The target is a tail fiber assembly protein from Enterobacterales, or possibly one domain of it. Its site is a mostly helical surface mixing hydrophobic and charged side chains, and the binder is a 118-residue nanobody. All structures and binding changes here are computed predictions, not laboratory measurements.

Target sequence: MKYCALNNGFYRDTTPDDKIPGNVVHISDDEGKRILDSQINGRIQPGDDGFPVLVPYPELTKDERQERAEQKRRSLKSVADTEIEWRQYAVERGKATEEEAAALIAWQDYRLDLMRVDTSKPVWPTPPGEQAS

Starting nanobody: QVQLQESGGGLVQPGGSLRLSCIASGRDFDKLAVGWFRQVPGKERTFVSGINKSGIITYYVNSVKGRFTISRDRAKNTVYLQMNSLKPEDTAVYYCAAIAKGGKADYWGQGTQVTVSS

This is the structural model for those sequences.
């Protein structure tokens, strides 16, 4: 397998060098697969020697983790609000099925649990699922 | 794993009151929401009132708002439906149901008859 540092590109050994925008280094297929399979843990970028290296993503700060948790809570609340609103309308008018009424109460409990999540140490409630009968 | 039994039904005159109880046996009833439903013969069972697991949030069909009050006593594993200003159209079998986190009424009592008649 060939690697081009200029464009952070991986190529087959059979790819002609005149089709590659810069100088290449050769890596084993096993090493190339290892690096490519590890991308969930970091970014692939050129090292000083022109070989690919995996650089870990920066750790989030405490404030950044909390802000992302607050964003998640807002998104989950928006879904819960939608599921509650139309069911509550049907329930109040006596037009809800048993399943719709039960689901309303479960979504309200989910939303309440969601709003009580400590976003500095989040433990997310499970929403009422589509697998629920 | 949760078994429910309703009580407190009976015959009452229009304008009268009854208090229904839903008594649970089994684990974790205090972690389940509860709904009251009623059924008139030949019709589907319909929602009346509900209470969330903490007791903070209550739900009513419009036809019973201001007349019925749902409450729970977590220490006694019991949910109550106080029914005031009863009308002939409130005549039904009343069921309590415990509602799992998945949003399904998985556990039902056997029902208690409420009859409102002159």
């Amino acid at each position: 397998m060939k690697y081009c540092a200029l464009n952070n590109g991986f190529y087959r050994d059979t790819t002609p060098d005149d089709k590659i925008p810069g100088n290449v280094v050769h890596i084993s297929d096993d090493e190339g697969k290892r690096i490519l399979d590890s991308q969930i843990n970091g970014r692939i970028q050129p090292g000083d020697d022109g070989f690919p290296v995996l650089v870990p993503y920066p750790e989030l700060t405490k404030d950044e983790r909390q802000e992302r948790a607050e964003q998640k809570r807002r998104s989950l609340k928006s879904v819960a609000d939608t599921e509650i609103e139309w069911r509550q309308y049907a329930v109040e008018r006596g037009k809800a099925t048993e399943e719709e009424a039960a689901a309303l109460i479960a979504w309200q409990d989910y939303r309440l649990d969601l709003m009580r999540v400590d976003t500095s140490k989040p433990v997310w409630p499970t929403p009422p699922g589509e697998q629920a009968s | 794993q949760v078994q429910l039994q309703e009580s407190g039904g009976g015959l009452v005159q229009p304008g009268g009151s009854l208090r229904l109880s839903c008594i649970a046996s089994g684990r974790d009833f205090d972690k389940l929401a509860v709904g009251w439903f009623r059924q008139v013969p030949g019709k589907e069972r319909t929602f009346v009132s509900g209470i969330n697991k903490s007791g903070i949030i209550t739900y009513y069909v419009n036809s019973v708002k201001g007349r019925f009050t749902i409450s729970r006593d977590r220490a006694k594993n019991t949910v109550y439906l106080q029914m005031n200003s009863l009308k002939p159209e409130d005549t039904a079998v009343y069921y309590c149901a415990a509602i799992a986190k998945g949003g399904k009424a998985d556990y039902w009592g056997q029902g208690t008859q409420v009859t409102v008649s002159s």

Numbering is sequential along each chain and follows no antibody scheme. At the start, the nanobody's framework meets the target's V91, E92, E98, A101 and I105. Its CDR2 loop reaches target I105, Q108, D109 and D113, while CDR3 lies against target A102, A103 and I105. Every mutation is in the nanobody, and each variant is built on and compared with the current lead, the best design so far.

In CDR2, N52 hydrogen-bonds to the target's D109 and rests against it. How would N52R change the binder's engagement with the target? It greatly weakens predicted engagement, and the starting design remains the lead. The variant has no reliable modelled pose. Arginine might seem a natural partner for aspartate, but it is probably too long for the space asparagine fills.

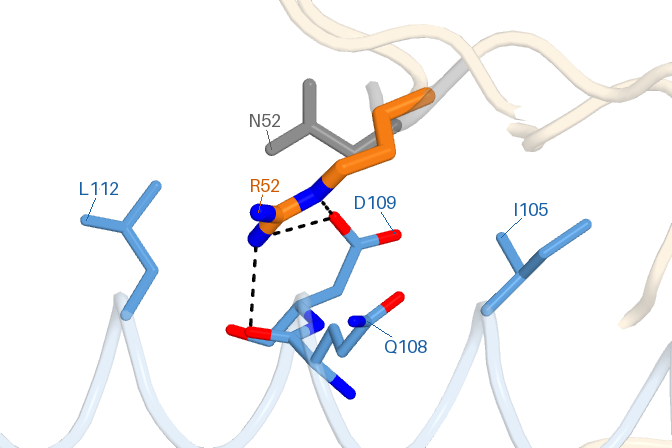
N52R beside target I105, Q108, D109 and L112, with the old side chain gray, the new one orange and target residues blue. Each close-up shows one of several predicted models, with close polar atoms joined by dashes; the description keeps to bonds found in a majority of the models.

S54, also in CDR2, has no consistent contact with the target. Would you expect S54G to push affinity up or down? Neither direction, it seems: predicted affinity is about the same, and serine stays. Glycine makes no consistent contact either, so the lost hydroxyl was probably contributing little.

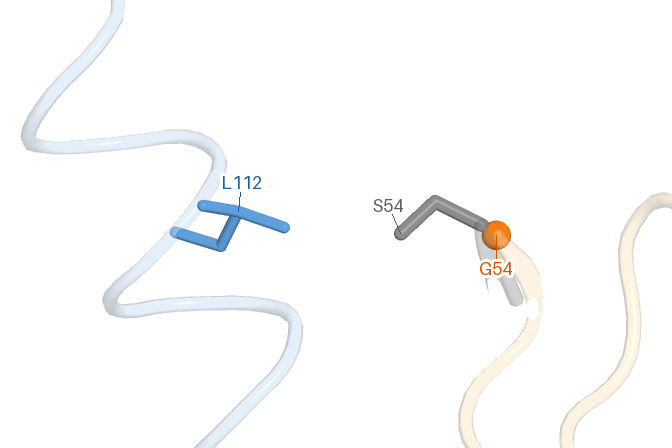
S54G near target L112.

In CDR3, G102 grazes the target's P128 and G129, and K104 grazes its A102. Does G102S+K104P favour binding or disfavour it? It strongly disfavours predicted binding, and the pair is dropped. S102 brushes target G129 and P104 lies against target E99, while the binder's G103 loses its backbone hydrogen bond to target A103. Proline restricts the backbone and may distort the loop, though this variant cannot separate the two mutations.

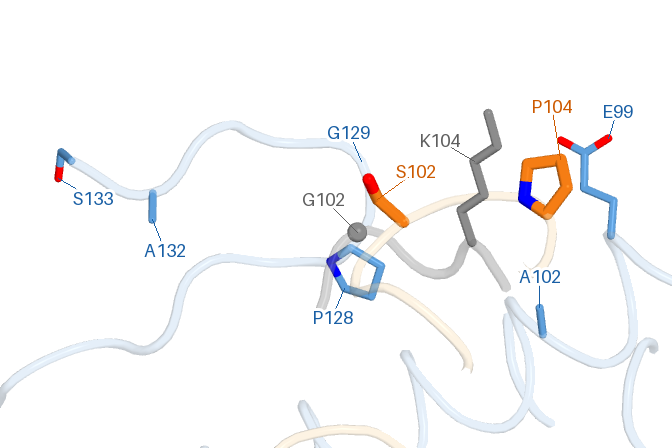
G102S+K104P with target E99, A102, P128 and G129.

Back in CDR2, I56 just reaches the target's R116, and I57 has no steady partner. What would I56D+I57L do to engagement? It strengthens predicted engagement, and this variant becomes the current lead. D56 brushes target L112, and L57 brushes target Q108 and D109. Meanwhile the binder's F47 and I99 stop packing against target I105, as does its K53 against target D109. These contacts do not explain the gain, although an acid near the target's R116 may be electrostatically helpful.

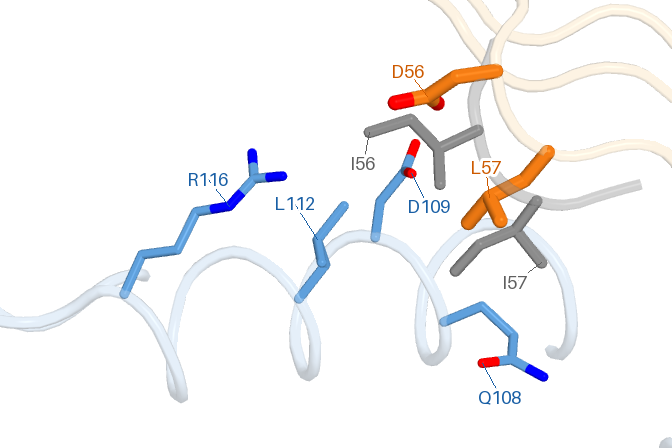
I56D+I57L with target Q108, D109, L112 and R116.

The binder's N52 still holds its hydrogen bond to target D109. Does N52F move affinity up or down? Far down, by prediction, so asparagine stays. Again no dependable pose emerges. Phenylalanine cannot donate that hydrogen bond, and with both a long cation and an aromatic ring faring badly, the position seems to need a small polar side chain.

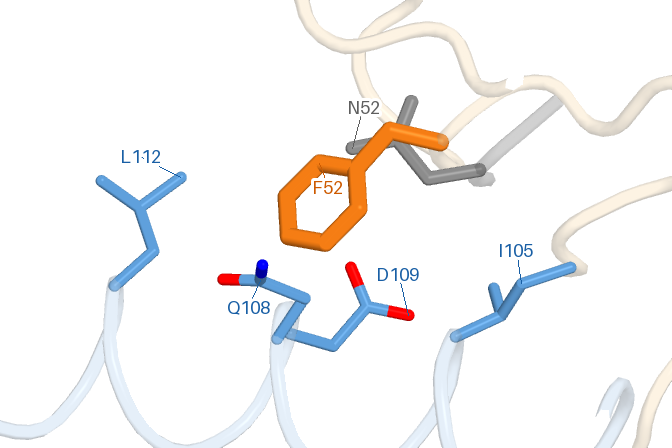
N52F with target I105, Q108, D109 and L112.

The binder's L57 lightly touches target Q108 and D109, and its G103 bonds backbone to backbone with target A103. Is binding favoured or disfavoured by L57S+G103D? Predicted binding is heavily disfavoured, and neither mutation is kept. S57 has no steady contact, and D103 loses the backbone bond, only skimming target E99 and G129. New contacts from the binder's A33 to target I105 and K53 to target D109 do not compensate. Aspartate may crowd the helix or be repelled by target E99, but L57S could share the blame.

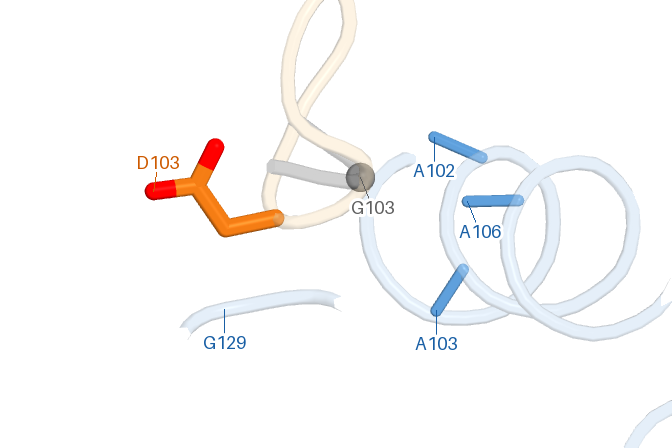
G103D with target A102, A103, A106 and G129.

In the current lead, CDR3's G102 makes a backbone hydrogen bond with the target's G129. How would G102S alone change engagement? It leaves predicted engagement essentially unchanged and is not adopted. Serine keeps the bond, which needs no particular side chain. This points to K104P as the likelier cause of the earlier loss, although the lead has changed since then.

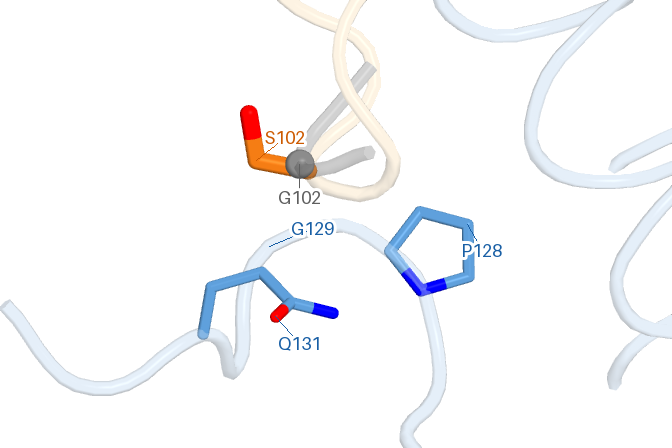
G102S with target P128, G129 and Q131.

Y59 in CDR2 lies against the target's L104, I105 and Q108. In your view, does Y59M push affinity up or down? Neither, it seems: the prediction hardly moves, and tyrosine stays. Methionine covers the same three residues, suggesting that a flexible hydrophobic chain can stand in for the ring. Salt bridges appear from the binder's K53 to target D109 and D56 to target R116, and its L57 settles against target Q108, all without a net gain.

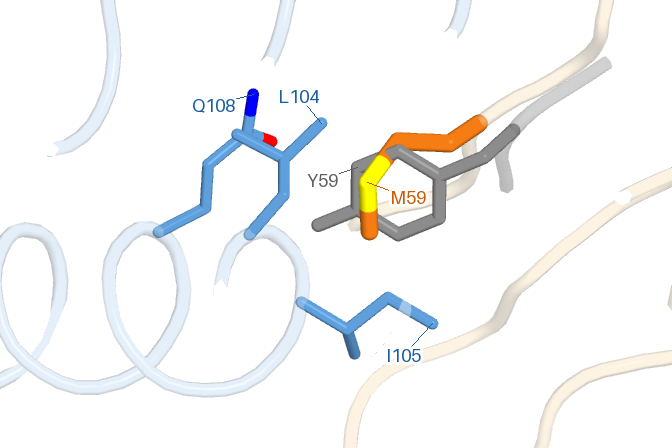
Y59M with target L104, I105 and Q108.

CDR3's G103 meets the target's A103 through a backbone hydrogen bond. Does G103F favour binding or disfavour it? It sharply disfavours predicted binding, so glycine stays. The ring lies against target A103, W107, P128 and G129, and the binder's K53 and D56 gain polar links to target D109 and R116, respectively. However, the backbone bond disappears, and the binder's Y59 leaves target L104. As may be true of aspartate, the side chain probably prevents the close approach that glycine allows.

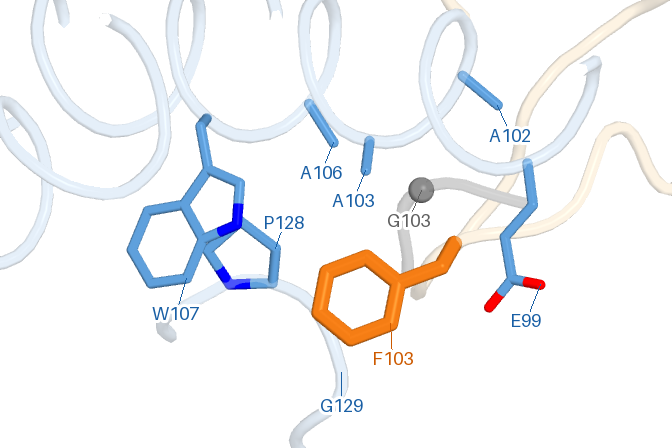
G103F with target A103, W107, P128 and G129.

The binder's Y59 still covers target L104, I105 and Q108. How would Y59F, which removes only the hydroxyl, alter engagement? It strengthens predicted engagement, and F59 enters the current lead. The ring keeps all three partners, and the binder's F47 regains target I105. The K53 and D56 salt bridges to target D109 and R116 also form, but they did so with methionine too, so they are unlikely to be the whole explanation. A rigid, wholly nonpolar ring may simply suit this largely hydrophobic patch.

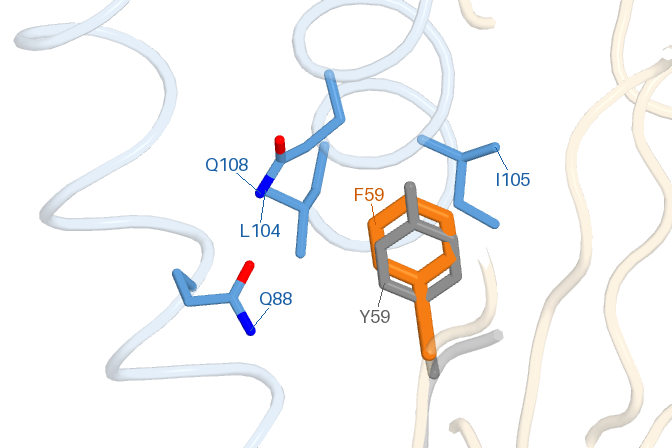
Y59F with target Q88, L104, I105 and Q108.

The binder's L57 now rests on target Q108 and L112, while its G102 bonds to the backbone of target G129. Would L57T+G102R send affinity up or down? In neither direction, according to the prediction, and the lead stands. T57 only grazes target Q108, and the binder's K53 and D56 lose their salt bridges to target D109 and R116. R102 preserves the backbone bond. Unless the mutations offset each other, the lost contacts seem to matter little.

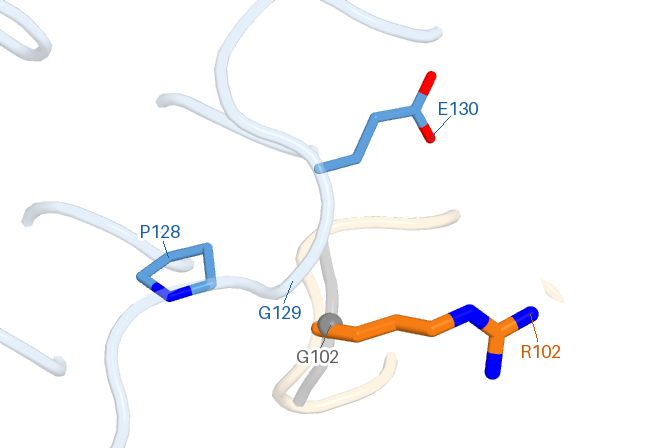
G102R with target P128, G129 and E130.

D56 in CDR2 pairs with the target's R116, and K101 in CDR3 skims its A106, T126 and P128. Does D56T+K101Y help binding or hinder it? Neither, it seems: predicted binding is similar, and the pair is set aside. T56 gives up the salt bridge and just brushes target L112, which the binder's L57 no longer packs against. Y101 hydrogen-bonds to the backbone of target T126 and lies against target T126 and Q131. Gains and losses may cancel, or both may be minor.

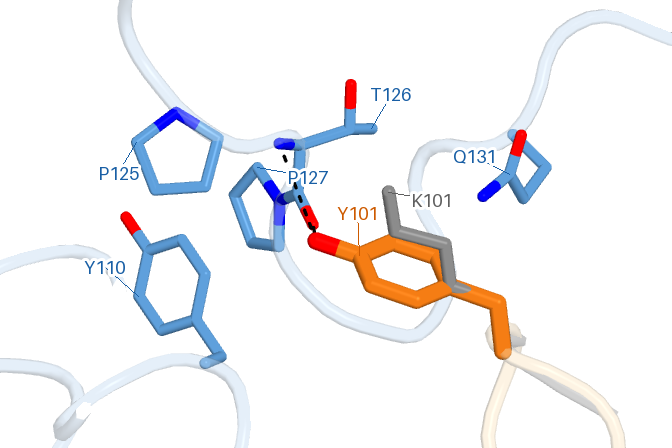
K101Y with target Y110, T126, P127 and Q131.

A33 in CDR1 lightly touches the target's I105, and G102 in CDR3 holds its backbone bond to target G129. How would A33S+G102S change engagement? It strengthens predicted engagement, and both mutations join the current lead. S33 grazes target I105 and now D109, while S102 keeps the backbone bond. G102S alone was neutral in an earlier lead, which hints that a small polar group near target D109 helps. A33S is not tested alone, however, and such faint contacts explain little.

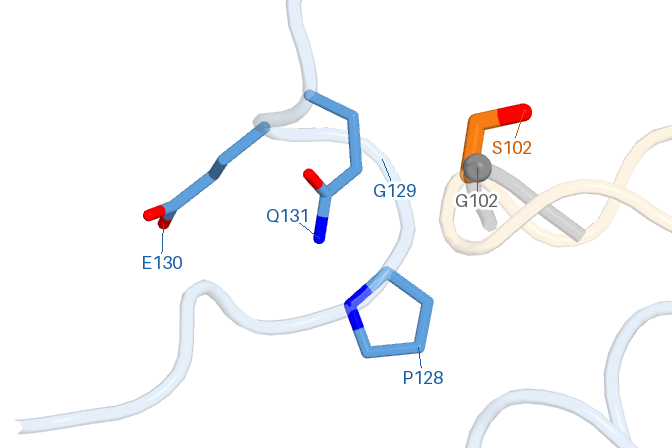
G102S with target P128, G129, E130 and Q131.

In CDR3, I99 sits against the target's A102 and I105, and K101 grazes its A106 and P128. Do you think I99M+K101Q raises affinity or lowers it? It lowers predicted affinity, and the lead is unchanged. M99 keeps both partners, and Q101 only skims target A106, T126, P128 and G129, so the contacts offer no clear cause. Branched isoleucine may fit more firmly than methionine, or the lost lysine charge may matter.

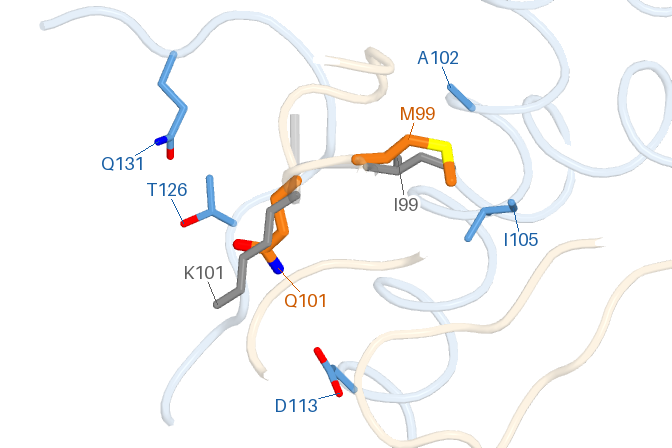
I99M+K101Q with target A102, I105, D113, T126 and Q131.

V34 in CDR1 just reaches the target's I105, while F59 in CDR2 covers its L104, I105 and Q108. Does V34I+F59H favour binding or disfavour it? It disfavours predicted binding, and the pair is discarded. I34 has no steady contact, and H59 keeps target I105 and Q108 but loses L104. A smaller, more polar ring plausibly suits this patch less well, though V34I may contribute.

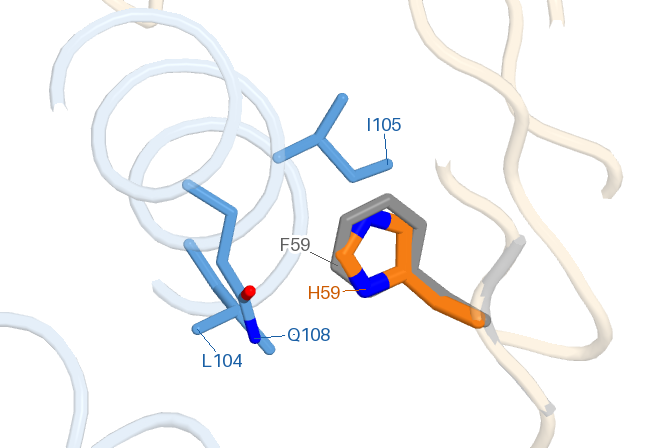
F59H with target L104, I105 and Q108.

The binder's F59 rests on those same three target residues, and its K101 brushes target A106 and P128. What would F59Y+K101Y do to engagement? It greatly weakens predicted engagement, so the current lead stands. Y59 touches target I105 and Q108 but not L104, and Y101 hydrogen-bonds to the backbone of target T126. The loss fits the earlier preference for phenylalanine over tyrosine, but its size cannot be assigned to either mutation alone.

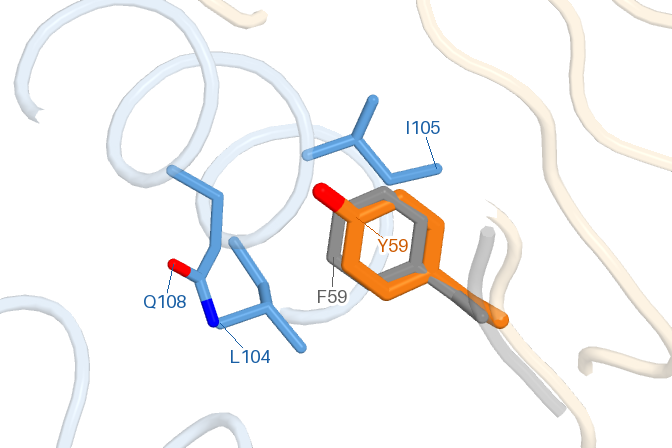
F59Y with target L104, I105 and Q108.

The best design overall carries A33S+I56D+I57L+Y59F+G102S. It is predicted to bind far better than the starting nanobody, and its interface is modelled with confidence.

Final nanobody: QVQLQESGGGLVQPGGSLRLSCIASGRDFDKLSVGWFRQVPGKERTFVSGINKSGDLTFYVNSVKGRFTISRDRAKNTVYLQMNSLKPEDTAVYYCAAIAKSGKADYWGQGTQVTVSS

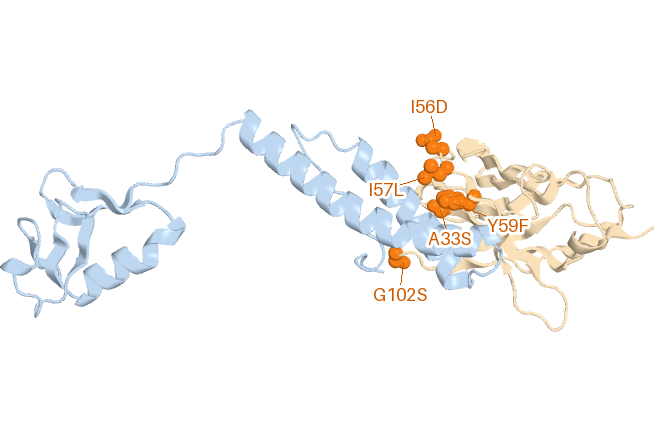
The final complex, with the target pale blue, the binder pale orange and side chains that differ from the start as orange spheres.

For this target, the predictions favour hydrophobic cover on the helical surface around I105, supplied by the binder's F47, I99 and F59, with phenylalanine the best residue tried at 59. The binder's F37, R45 and W108 gather around target E98, and its N62 and K65 hold target E92, although these framework positions are never varied. At the target's D109, the predictions favour the small hydrogen-bonding N52, with K53 beside it pairing with target D109 and D113.

The edges look more forgiving. The binder's D56 pairs with target R116 and its L57 covers target Q108 and L112, yet variants lacking these contacts hold level. Binder position 102 accepts glycine, serine or arginine because it meets target G129 through the backbone, and the small S33 is part of a favoured pair. The predictions argue against bulk at binder position 52, and probably against proline at 104 and polar rings at 59. They also favour keeping glycine at 103, even though its backbone bond is not among the final design's main contacts.